# Fitting a helical minibinder to single-stranded DNA-binding protein

How does a small bundle of helices hold on to a surface where greasy side chains lie among charged ones? That is the problem posed by this site on single-stranded DNA-binding protein, which consists of a face of beta strands, a neighbouring loop and the end of the tail. Every structure and outcome here is a computed prediction, untested by experiment.

The target sequence: MNKVILMGRLTKNPEIKYAGKDNDMAVARYTLAVNRRYKRDGEQEADFISCVTFGKSAEFAQKYLYKGMRIVIGGRISTGSYKDKDGKTIYTTDVIVEEHEFAQNKDSGAGADSSETPKTDKDGFMEAKDGEIPFD

The starting binder: GEADEEVEELLREMALLKEEAKGGKSSGEKRKYYRLFKRLMARYAVMRFRKEIPPPVKEEMEELFEAIIELFRA

Predicted complex (target, then binder):
């Protein structure tokens, strides 16, 4: 079982790139600041979590997410490593985001959640019956 | 190196899935292969934000991507 559920605020706008032969697979990366439940003197108030997603979830992030926005995500942890230019092994941990939800305070953030709903994401391409195919 | 092993493992898994996804499949098999593809795509997506995508990884992902698309177009 590998499942992560987080609520936090984006520290910057998402970074978007494309993959595939025709650049038809979006990939997105952003960082969430997730507040700690207990604050101790001298500790950071938040954890900073690297998040990566692709396909329709990345298109959603590109279109609707921005710096400072509070969201809830569901996903899974992905680990890896690589060598930097000096030959040092750098270990990485990312959350692969599978689900996005807005976490808005209705009374204080009313204007921030006024964006168009994603109905306009339907652009006439085949909507697979399972809705899980991110590149059509 | 560890980076070499990660790249080689990813390439091997992509090539295997590409070959397994060929041909007519049941709806259950299509969902299985798409689920496996999503796991490989996640690893690729993380690499995509590093400075370099090794050319063999990029090429193999493109071929796998086409194979998965064909799987759902039948």
């Amino acid at each position: 079982m590998n499942k992560v559920i987080l609520m936090g605020r984006l520290t910057k706008n998402p970074e978007i790139k494309y993959a595939g032969k025709d650049n038809d697979m979006a990939v997105a990366r952003y960082t969430l600041a997730v507040n700690r439940r207990y604050k101790r003197d001298g500790e950071q108030e938040a954890d900073f979590i690297s998040c990566v997603t692709f396909g329709k979830s990345a298109e959603f992030a590109q279109k609707y997410l921005y710096k400072g926005m509070r969201i809830v995500i569901g996903g899974r942890i992905s680990t890896g490593s690589y060598k930097d230019k000096d030959g040092k092994t750098i270990y990485t941990t990312d959350v692969i985001v599978e689900e996005h939800e807005f976490a808005q305070n209705k009374d204080s953030g009313a204007g921030a959640d006024s964006s168009e709903t994603p109905k306009t994401d339907k652009d006439g391409f085949m909507e697979a019956k399972d809705g899980e195919i991110p590149f059509d | 190196g560890e980076a070499d092993e990660e790249v080689e493992e990813l390439l091997r898994e992509m090539a295997l899935l590409k070959e397994e996804a060929k041909g007519g499949k049941s709806s259950g098999e299509k969902r299985k292969y798409y689920r496996l593809f999503k796991r490989l795509m996640a690893r690729y997506a993380v690499m995509r934000f590093r400075k370099e995508i090794p050319p063999p990884v990029k090429e193999e992902m493109e071929e796998l991507f086409e194979a998965i698309i064909e799987l759902f177009r039948a």

The binder lays helix 2 across the target's strands, while helix 3 reaches the loop around target Gly20 and the tail at Ile133, Pro134 and Phe135. Each mutant is made from the best design so far and compared with it. Substitutions always refer to the binder.

## The target's tail and the middle of the sheet

Is predicted binding lower or higher after E2R and F72S? Glu2 only grazes target Lys83, while Phe72 rests on target Ile133. Lower. Arg2 finds no lasting partner, and Ser72 merely brushes target Glu132 and Pro134. Although binder Glu6 gains a hydrogen bond to target Ser81, losing a large nonpolar contact with the tail is the likelier influence.

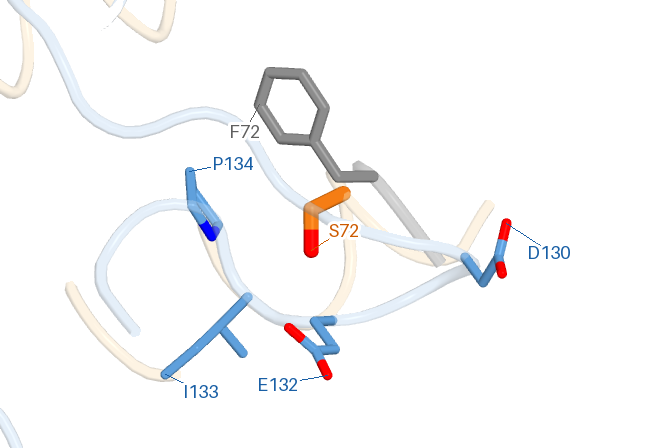
F72S near target Glu132, Ile133 and Pro134, with the old side chain in gray, the new one in orange and target residues in blue. Dashes in these pictures mark polar contacts in a single prediction; the text counts only contacts that most of the models share.

Now take A42D with E66W, where Ala42 sits against target Ile96 and Glu66 hardly reaches target Lys21. Is the prediction a stronger binder, a weaker one, or no change? A much weaker one, with no reliable placement on the target. Burying a carboxylate against isoleucine would be costly, which makes Asp42 a suspect, though the bulky tryptophan may contribute.

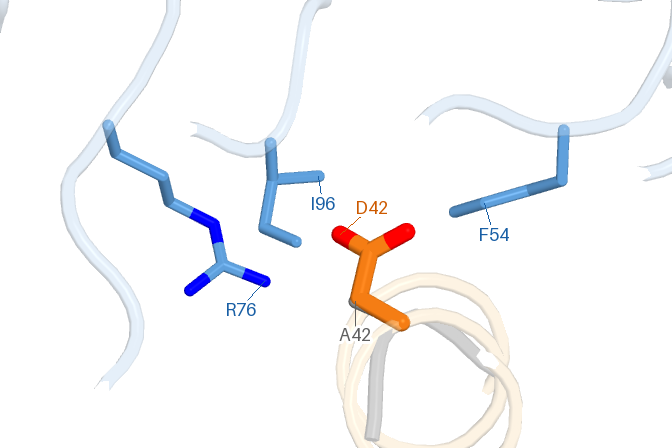
A42D laid onto the earlier design's pose, beside target Phe54, Arg76 and Ile96.

Phe37 lies against target Met25 and Phe135, Phe72 covers target Ile133, and Arg73 has no regular partner. Is the modelled complex favoured or disfavoured by F37M, F72E and R73E? Disfavoured. None of the new side chains keeps a contact, the binder shifts, and its Tyr34 leaves target Pro134 and Phe135. A new hydrogen bond from Glu62 to the backbone of target Gly20 does not compensate. Again the tail seems to miss its nonpolar cover.

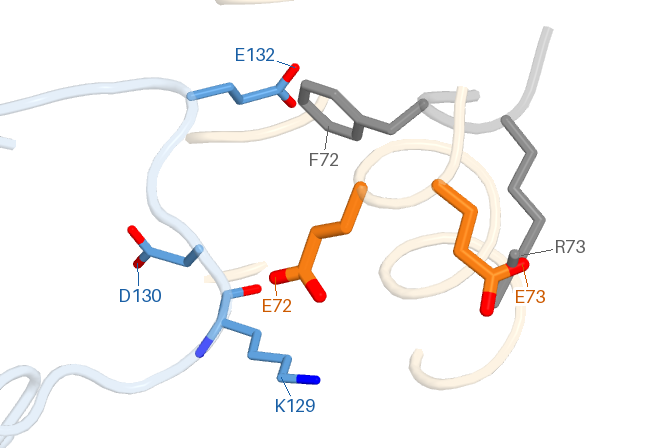
F72E and R73E near target Lys129, Asp130 and Glu132, with the old binder laid onto the new pose.

## Toward the two ends of helix 2

Would you expect Y34R and F49W to help the binder engage? Tyr34 lies on the target's tail, and Phe49 nestles among target Glu15, Lys17, Val27, Ala28 and Arg29. No, they should hinder it severely, and no dependable pose emerges. Tryptophan may be too large for that niche, or arginine may suit the nonpolar tail poorly; the pair cannot tell us which.

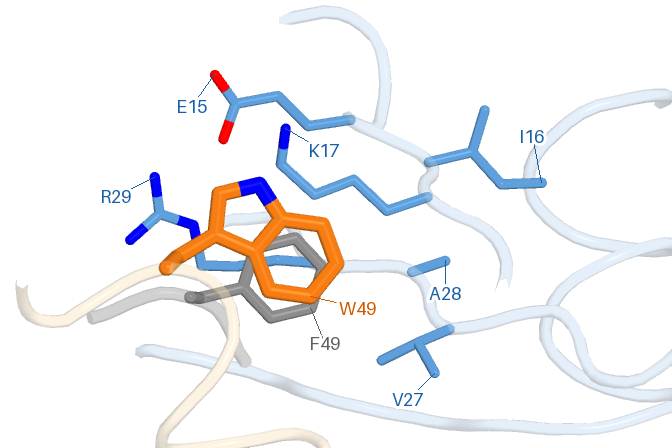
F49W among target Glu15, Lys17, Val27, Ala28 and Arg29.

What about E2K with K38L, given that Glu2 skims target Lys83 and Lys38 leans on target Phe54: is predicted binding lower or higher? Far lower, with the binder's position left uncertain. Leucine might seem a natural partner for phenylalanine, but its branched shape may fit less well than a flexible chain. The contacts do not settle the cause.

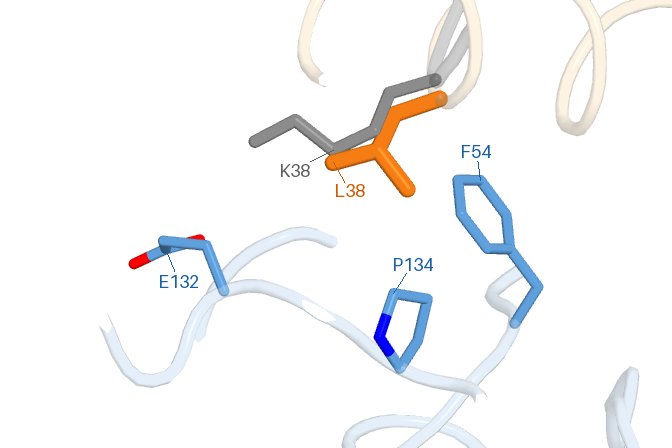
K38L laid onto the earlier design's pose, near target Phe54, Glu132 and Pro134.

Arg39 sits near the like charge of target Arg76, Phe49 fills its niche, and Arg73 is free. Do R39N, F49Y and R73K make a stronger binder, a weaker one, or no difference in the prediction? A far weaker one, again without a trustworthy pose. Removing a repulsion and exchanging similar charges look mild, so suspicion falls on Tyr49, whose hydroxyl would need both room and a partner.

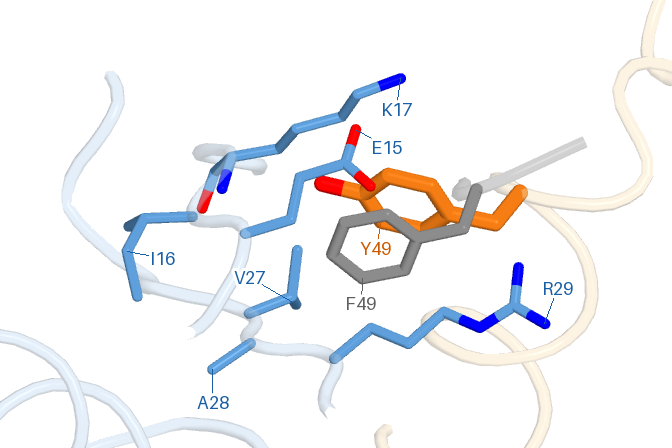
F49Y laid onto the earlier design's pose, among target Glu15, Lys17, Val27 and Arg29.

## The edges of the site and the centre of helix 2

Is the computed complex favoured or disfavoured by E6Q and E62D? Glu6 lightly meets target Gly80 and Ser81, and Glu62 lies against target Gly20 and Lys21. Favoured, and this mutant becomes the best design so far. Gln6 hydrogen-bonds to the backbone of target Ser81, and Asp62 to that of target Gly20. Binder Glu66 also settles on target Lys21, and Arg39 is no longer close to target Arg76. Exposed backbone seems to offer useful footholds, though the substitutions share the credit.

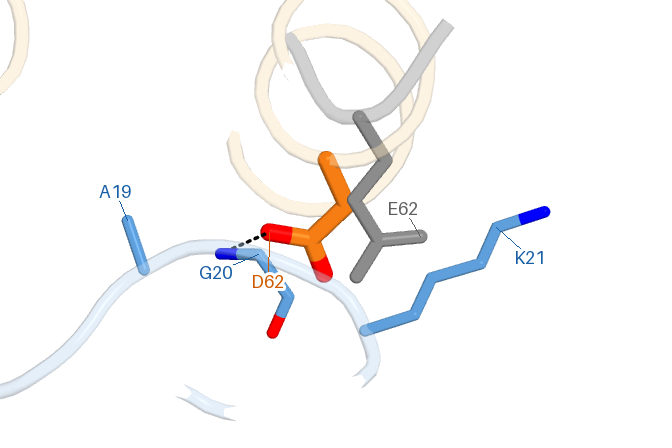
E62D beside target Ala19, Gly20 and Lys21.

Ala45 touches target Val27, and Val46 touches target Val52 and Asp94. Would you expect the extra bulk of A45L and V46L to help? No, it should hinder engagement greatly, and no convincing pose is found. Enlarging adjacent residues where the helix already lies close to the sheet probably holds the surfaces apart.

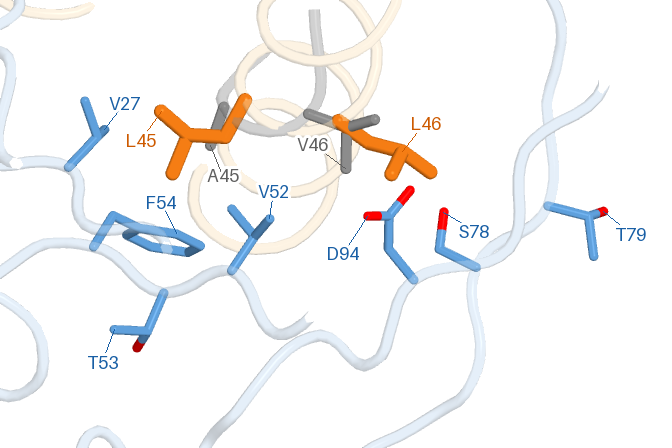
A45L and V46L laid onto the earlier design's pose, facing target Val27, Val52, Phe54 and Asp94.

Suppose V46L comes instead with K51M, which replaces a loop lysine that has no lasting contact. Is predicted binding lower or higher? Much lower. Leu46 still meets target Val52 and Asp94, but the binder shifts, Phe65 leaves target Asp24, and Met51 finds no partner. Leucine may require the helix to sit differently, though these contacts hardly explain so large a drop.

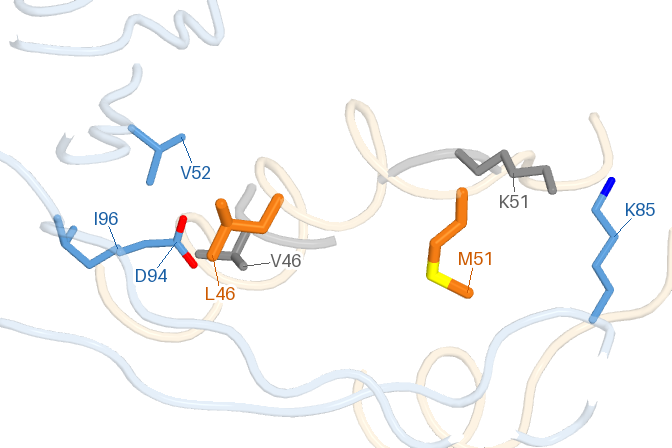
V46L and K51M, with target Val52, Lys85, Asp94 and Ile96.

Now pair K51M with G1S, where Gly1 just brushes target Lys83. Is the predicted binder stronger, weaker or unchanged? Stronger, and both substitutions are carried forward. Ser1 makes no lasting contact, while Met51 now lies on target Tyr82, a good match for a flexible nonpolar chain. That plausibly outweighs what is lost, including Gln6's hydrogen bond and Phe37's contact with target Met25. Notice that the same methionine found no partner alongside Leu46.

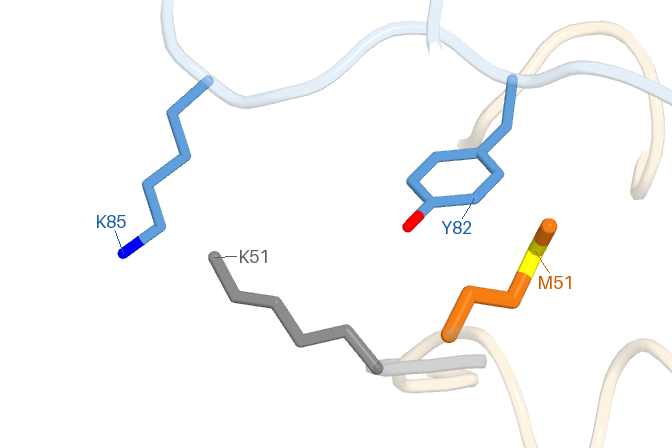
K51M near target Tyr82 and Lys85.

## Along helix 2 and beside the target's loop

Tyr34 currently rests on target Pro134, and Lys38 on target Phe54. Do Y34F and K38M favour or disfavour the modelled complex? They strongly disfavour it. Locally things look richer, as Phe34 adds target Phe135 and Met38 adds target Phe125. Farther along, however, Tyr44 and Ala45 lose target Ala19 and Val27. Gains at one end may come at the expense of the helix's seating, although the cause is uncertain.

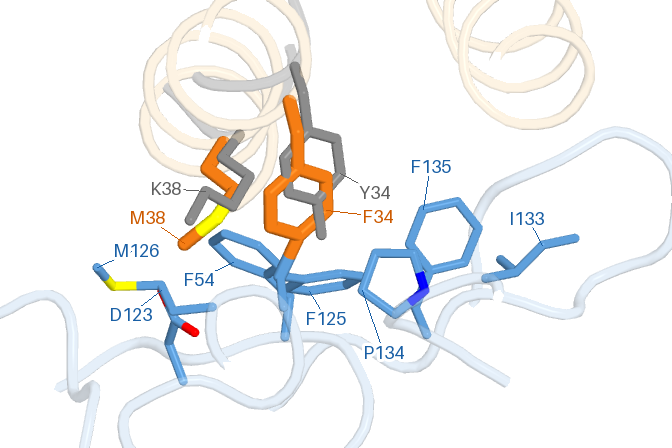
Y34F and K38M near target Phe54, Phe125, Pro134 and Phe135.

Would you expect R48Y and E66Y to help? Arg48 lies on target Lys17 and hydrogen-bonds with it and Tyr18, through backbone atoms in each case; Glu66 is near the like charges of target Asp22 and Asp24. No, they should hinder engagement. Tyr48 keeps those bonds and adds packing on target Tyr18, while Tyr66 lies on target Lys21. The contacts give no clear reason for the decline.

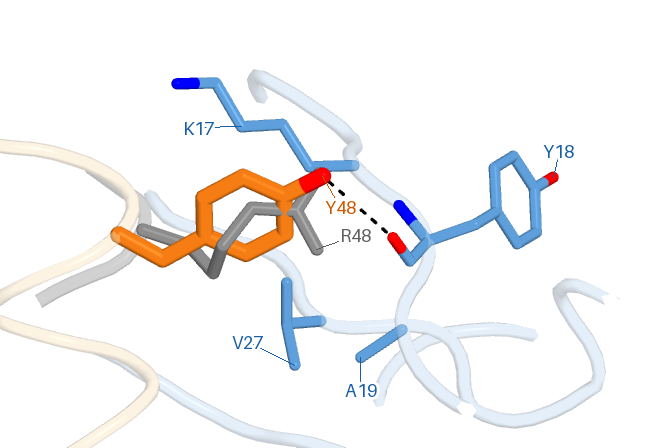
R48Y beside target Lys17, Tyr18, Ala19 and Val27.

Is predicted binding lower or higher after F49Y and R73H, with Phe49 in its usual niche and Arg73 only grazing target Asp24? Far lower, with no credible pose. Every mutant that enlarges Phe49 has now ended this way. Each carries other substitutions, but the repetition suggests that the niche is sized for phenylalanine.

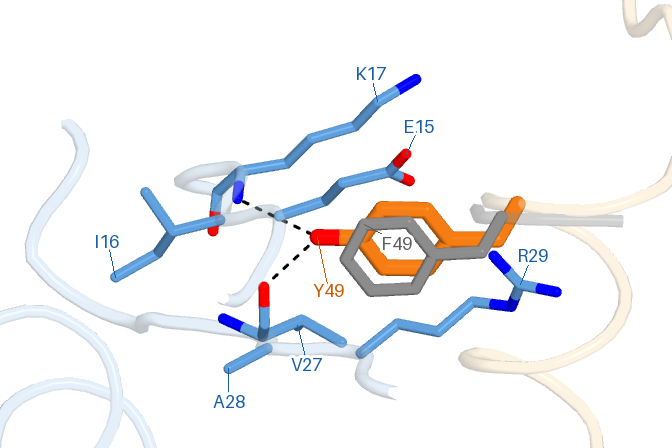
F49Y among target Glu15, Ile16, Lys17, Val27, Ala28 and Arg29.

Consider R48M, R50H and E66S. Arg48 and Glu66 sit as just described, while Arg50 touches target Thr92 and forms a salt bridge with target Asp94, close to the like charge of target Arg29. Does the prediction give a stronger binder, a weaker one, or no change? Stronger, and this is the new best design so far. Met48 keeps the backbone hydrogen bond to target Lys17 and packs on it and Val27. His50 hydrogen-bonds to target Asp94 and makes a backbone hydrogen bond with target Tyr82. Ser66 bonds to the backbone of target Lys21, and binder Lys58 to that of target Tyr18. Shedding charges near like charges while forming hydrogen bonds may explain the gain, but no single substitution can claim it.

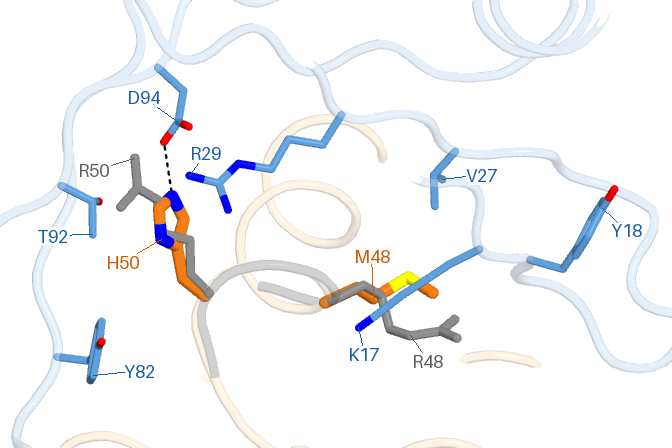
R50H and R48M, with target Lys17, Val27, Arg29, Tyr82, Thr92 and Asp94.

## The rim of the interface and helix 1

Glu2 now has no regular partner, and Arg39 is again near target Arg76. Is the computed complex favoured or disfavoured by E2S and R39E? Neither; it is essentially unaffected. Ser2 stays free and Glu39 forms a salt bridge with target Arg76, while Ala42 loses touch with target Phe54. An ion pair may gain little when both partners are already content in water.

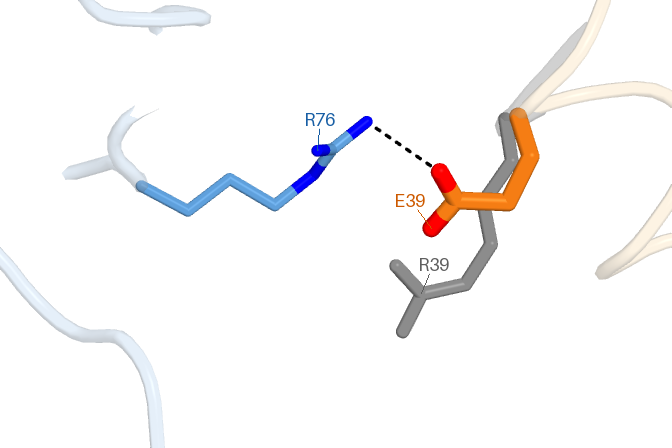
R39E beside target Arg76.

Would you expect A3P and V46L to help, when Ala3 has no lasting contact and Val46 sits on target Val52 and Asp94? No, predicted engagement seems unaffected. Pro3 meets target Tyr82 and Lys83, and Leu46 also reaches target Ile96. The binder shifts, however, and Ala42, Tyr44 and Ala45 each lose a contact. So leucine can be accommodated in some settings, apparently by moving the helix and trading contacts.

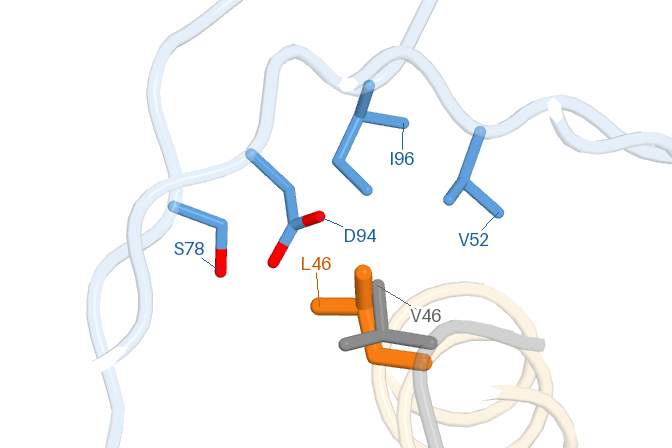
V46L near target Val52, Ser78, Asp94 and Ile96.

Neither Ser27 nor Lys30 of the binder keeps any hold on the target. Is predicted binding lower or higher after S27R and K30L? Essentially the same. Arg27 only skims target Glu132 and Leu30 remains unengaged, so these positions probably lie too far out to matter much.

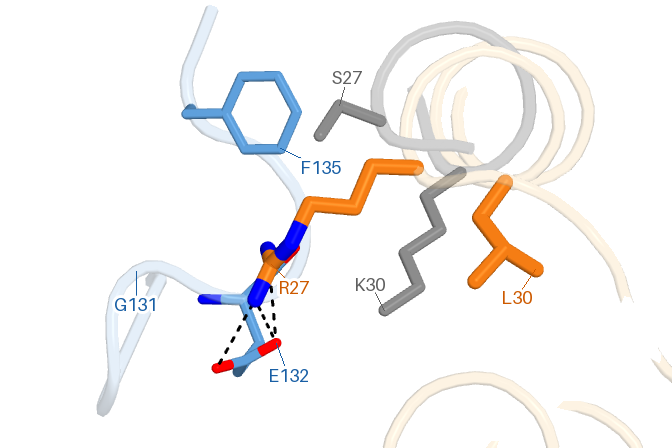
S27R and K30L near target Gly131, Glu132 and Phe135.

Gln6 grazes target Ser81, Tyr34 covers target Pro134 and Phe135, and Lys38 leans on target Phe54. Do Q6R, Y34L and K38E make the predicted binder stronger, weaker or no different? No appreciable change. Arg6 meets target Gly80, Leu34 keeps the tail contacts, and Glu38 touches target Phe54 and Pro134, while His50 and Met51 lose their links to target Tyr82. In this setting, neither an aromatic ring at 34 nor a positive charge at 38 appears essential.

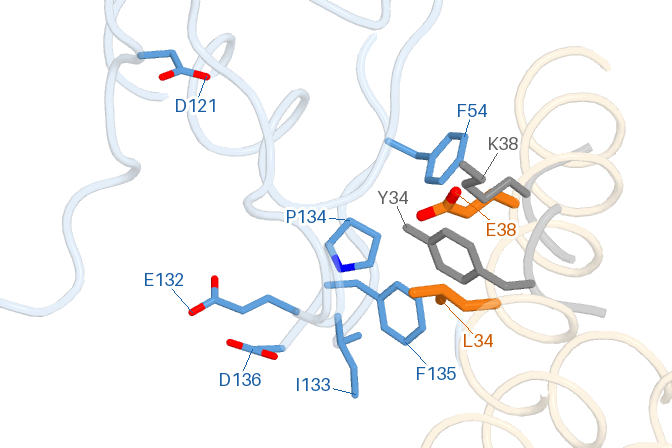
Y34L and K38E near target Phe54, Ile133, Pro134 and Phe135.

## What this target wants from a binder

The best design overall carries G1S, E6Q, R48M, R50H, K51M, E62D and E66S. It is predicted to bind far better than the starting design, with a confidently modelled interface.

Its sequence: SEADEQVEELLREMALLKEEAKGGKSSGEKRKYYRLFKRLMARYAVMMFHMEIPPPVKEEMDELFSAIIELFRA

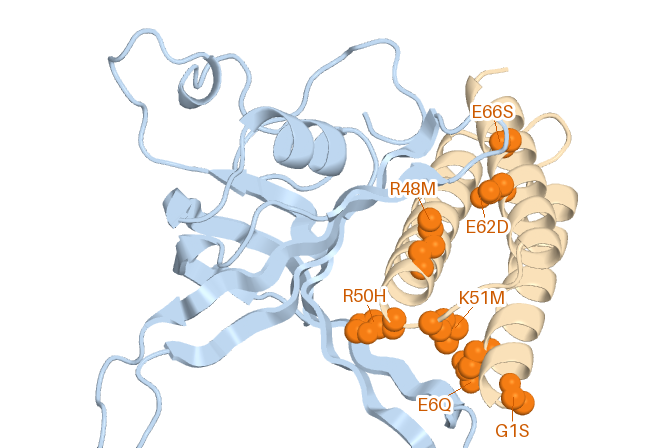
The whole final complex, with the target in pale blue, the binder in pale orange and the side chains that differ from the start as orange spheres.

The predictions favor a helix 2 seated closely on the strands. That means small nonpolar residues at binder positions 42, 45 and 46, facing target Ile96, Val27 and Val52, with Met41 against target Met25 and Phe54, and phenylalanine at 49 between target Lys17 and Arg29. The tail appears to want nonpolar cover, supplied by binder positions 34, 37 and 72. At 38, lysine and glutamate, both polar-tipped, are tolerated against target Phe54, whereas the mutants with leucine or methionine fare badly.

Around this core, the favored combinations put methionine at 48 and 51, against target Val27 and Tyr82, and histidine at 50 beside target Asp94. Short polar side chains at 62 and 66 bond to the backbone of the target's loop.

The predictions argue against a charge at 42, a larger ring at 49, enlarging 45 and 46 together, and polar replacements for Phe72, although each was tested only alongside other substitutions. They give little reason to pursue an extra contact or salt bridge at the rim, especially if it loosens the middle of the helix.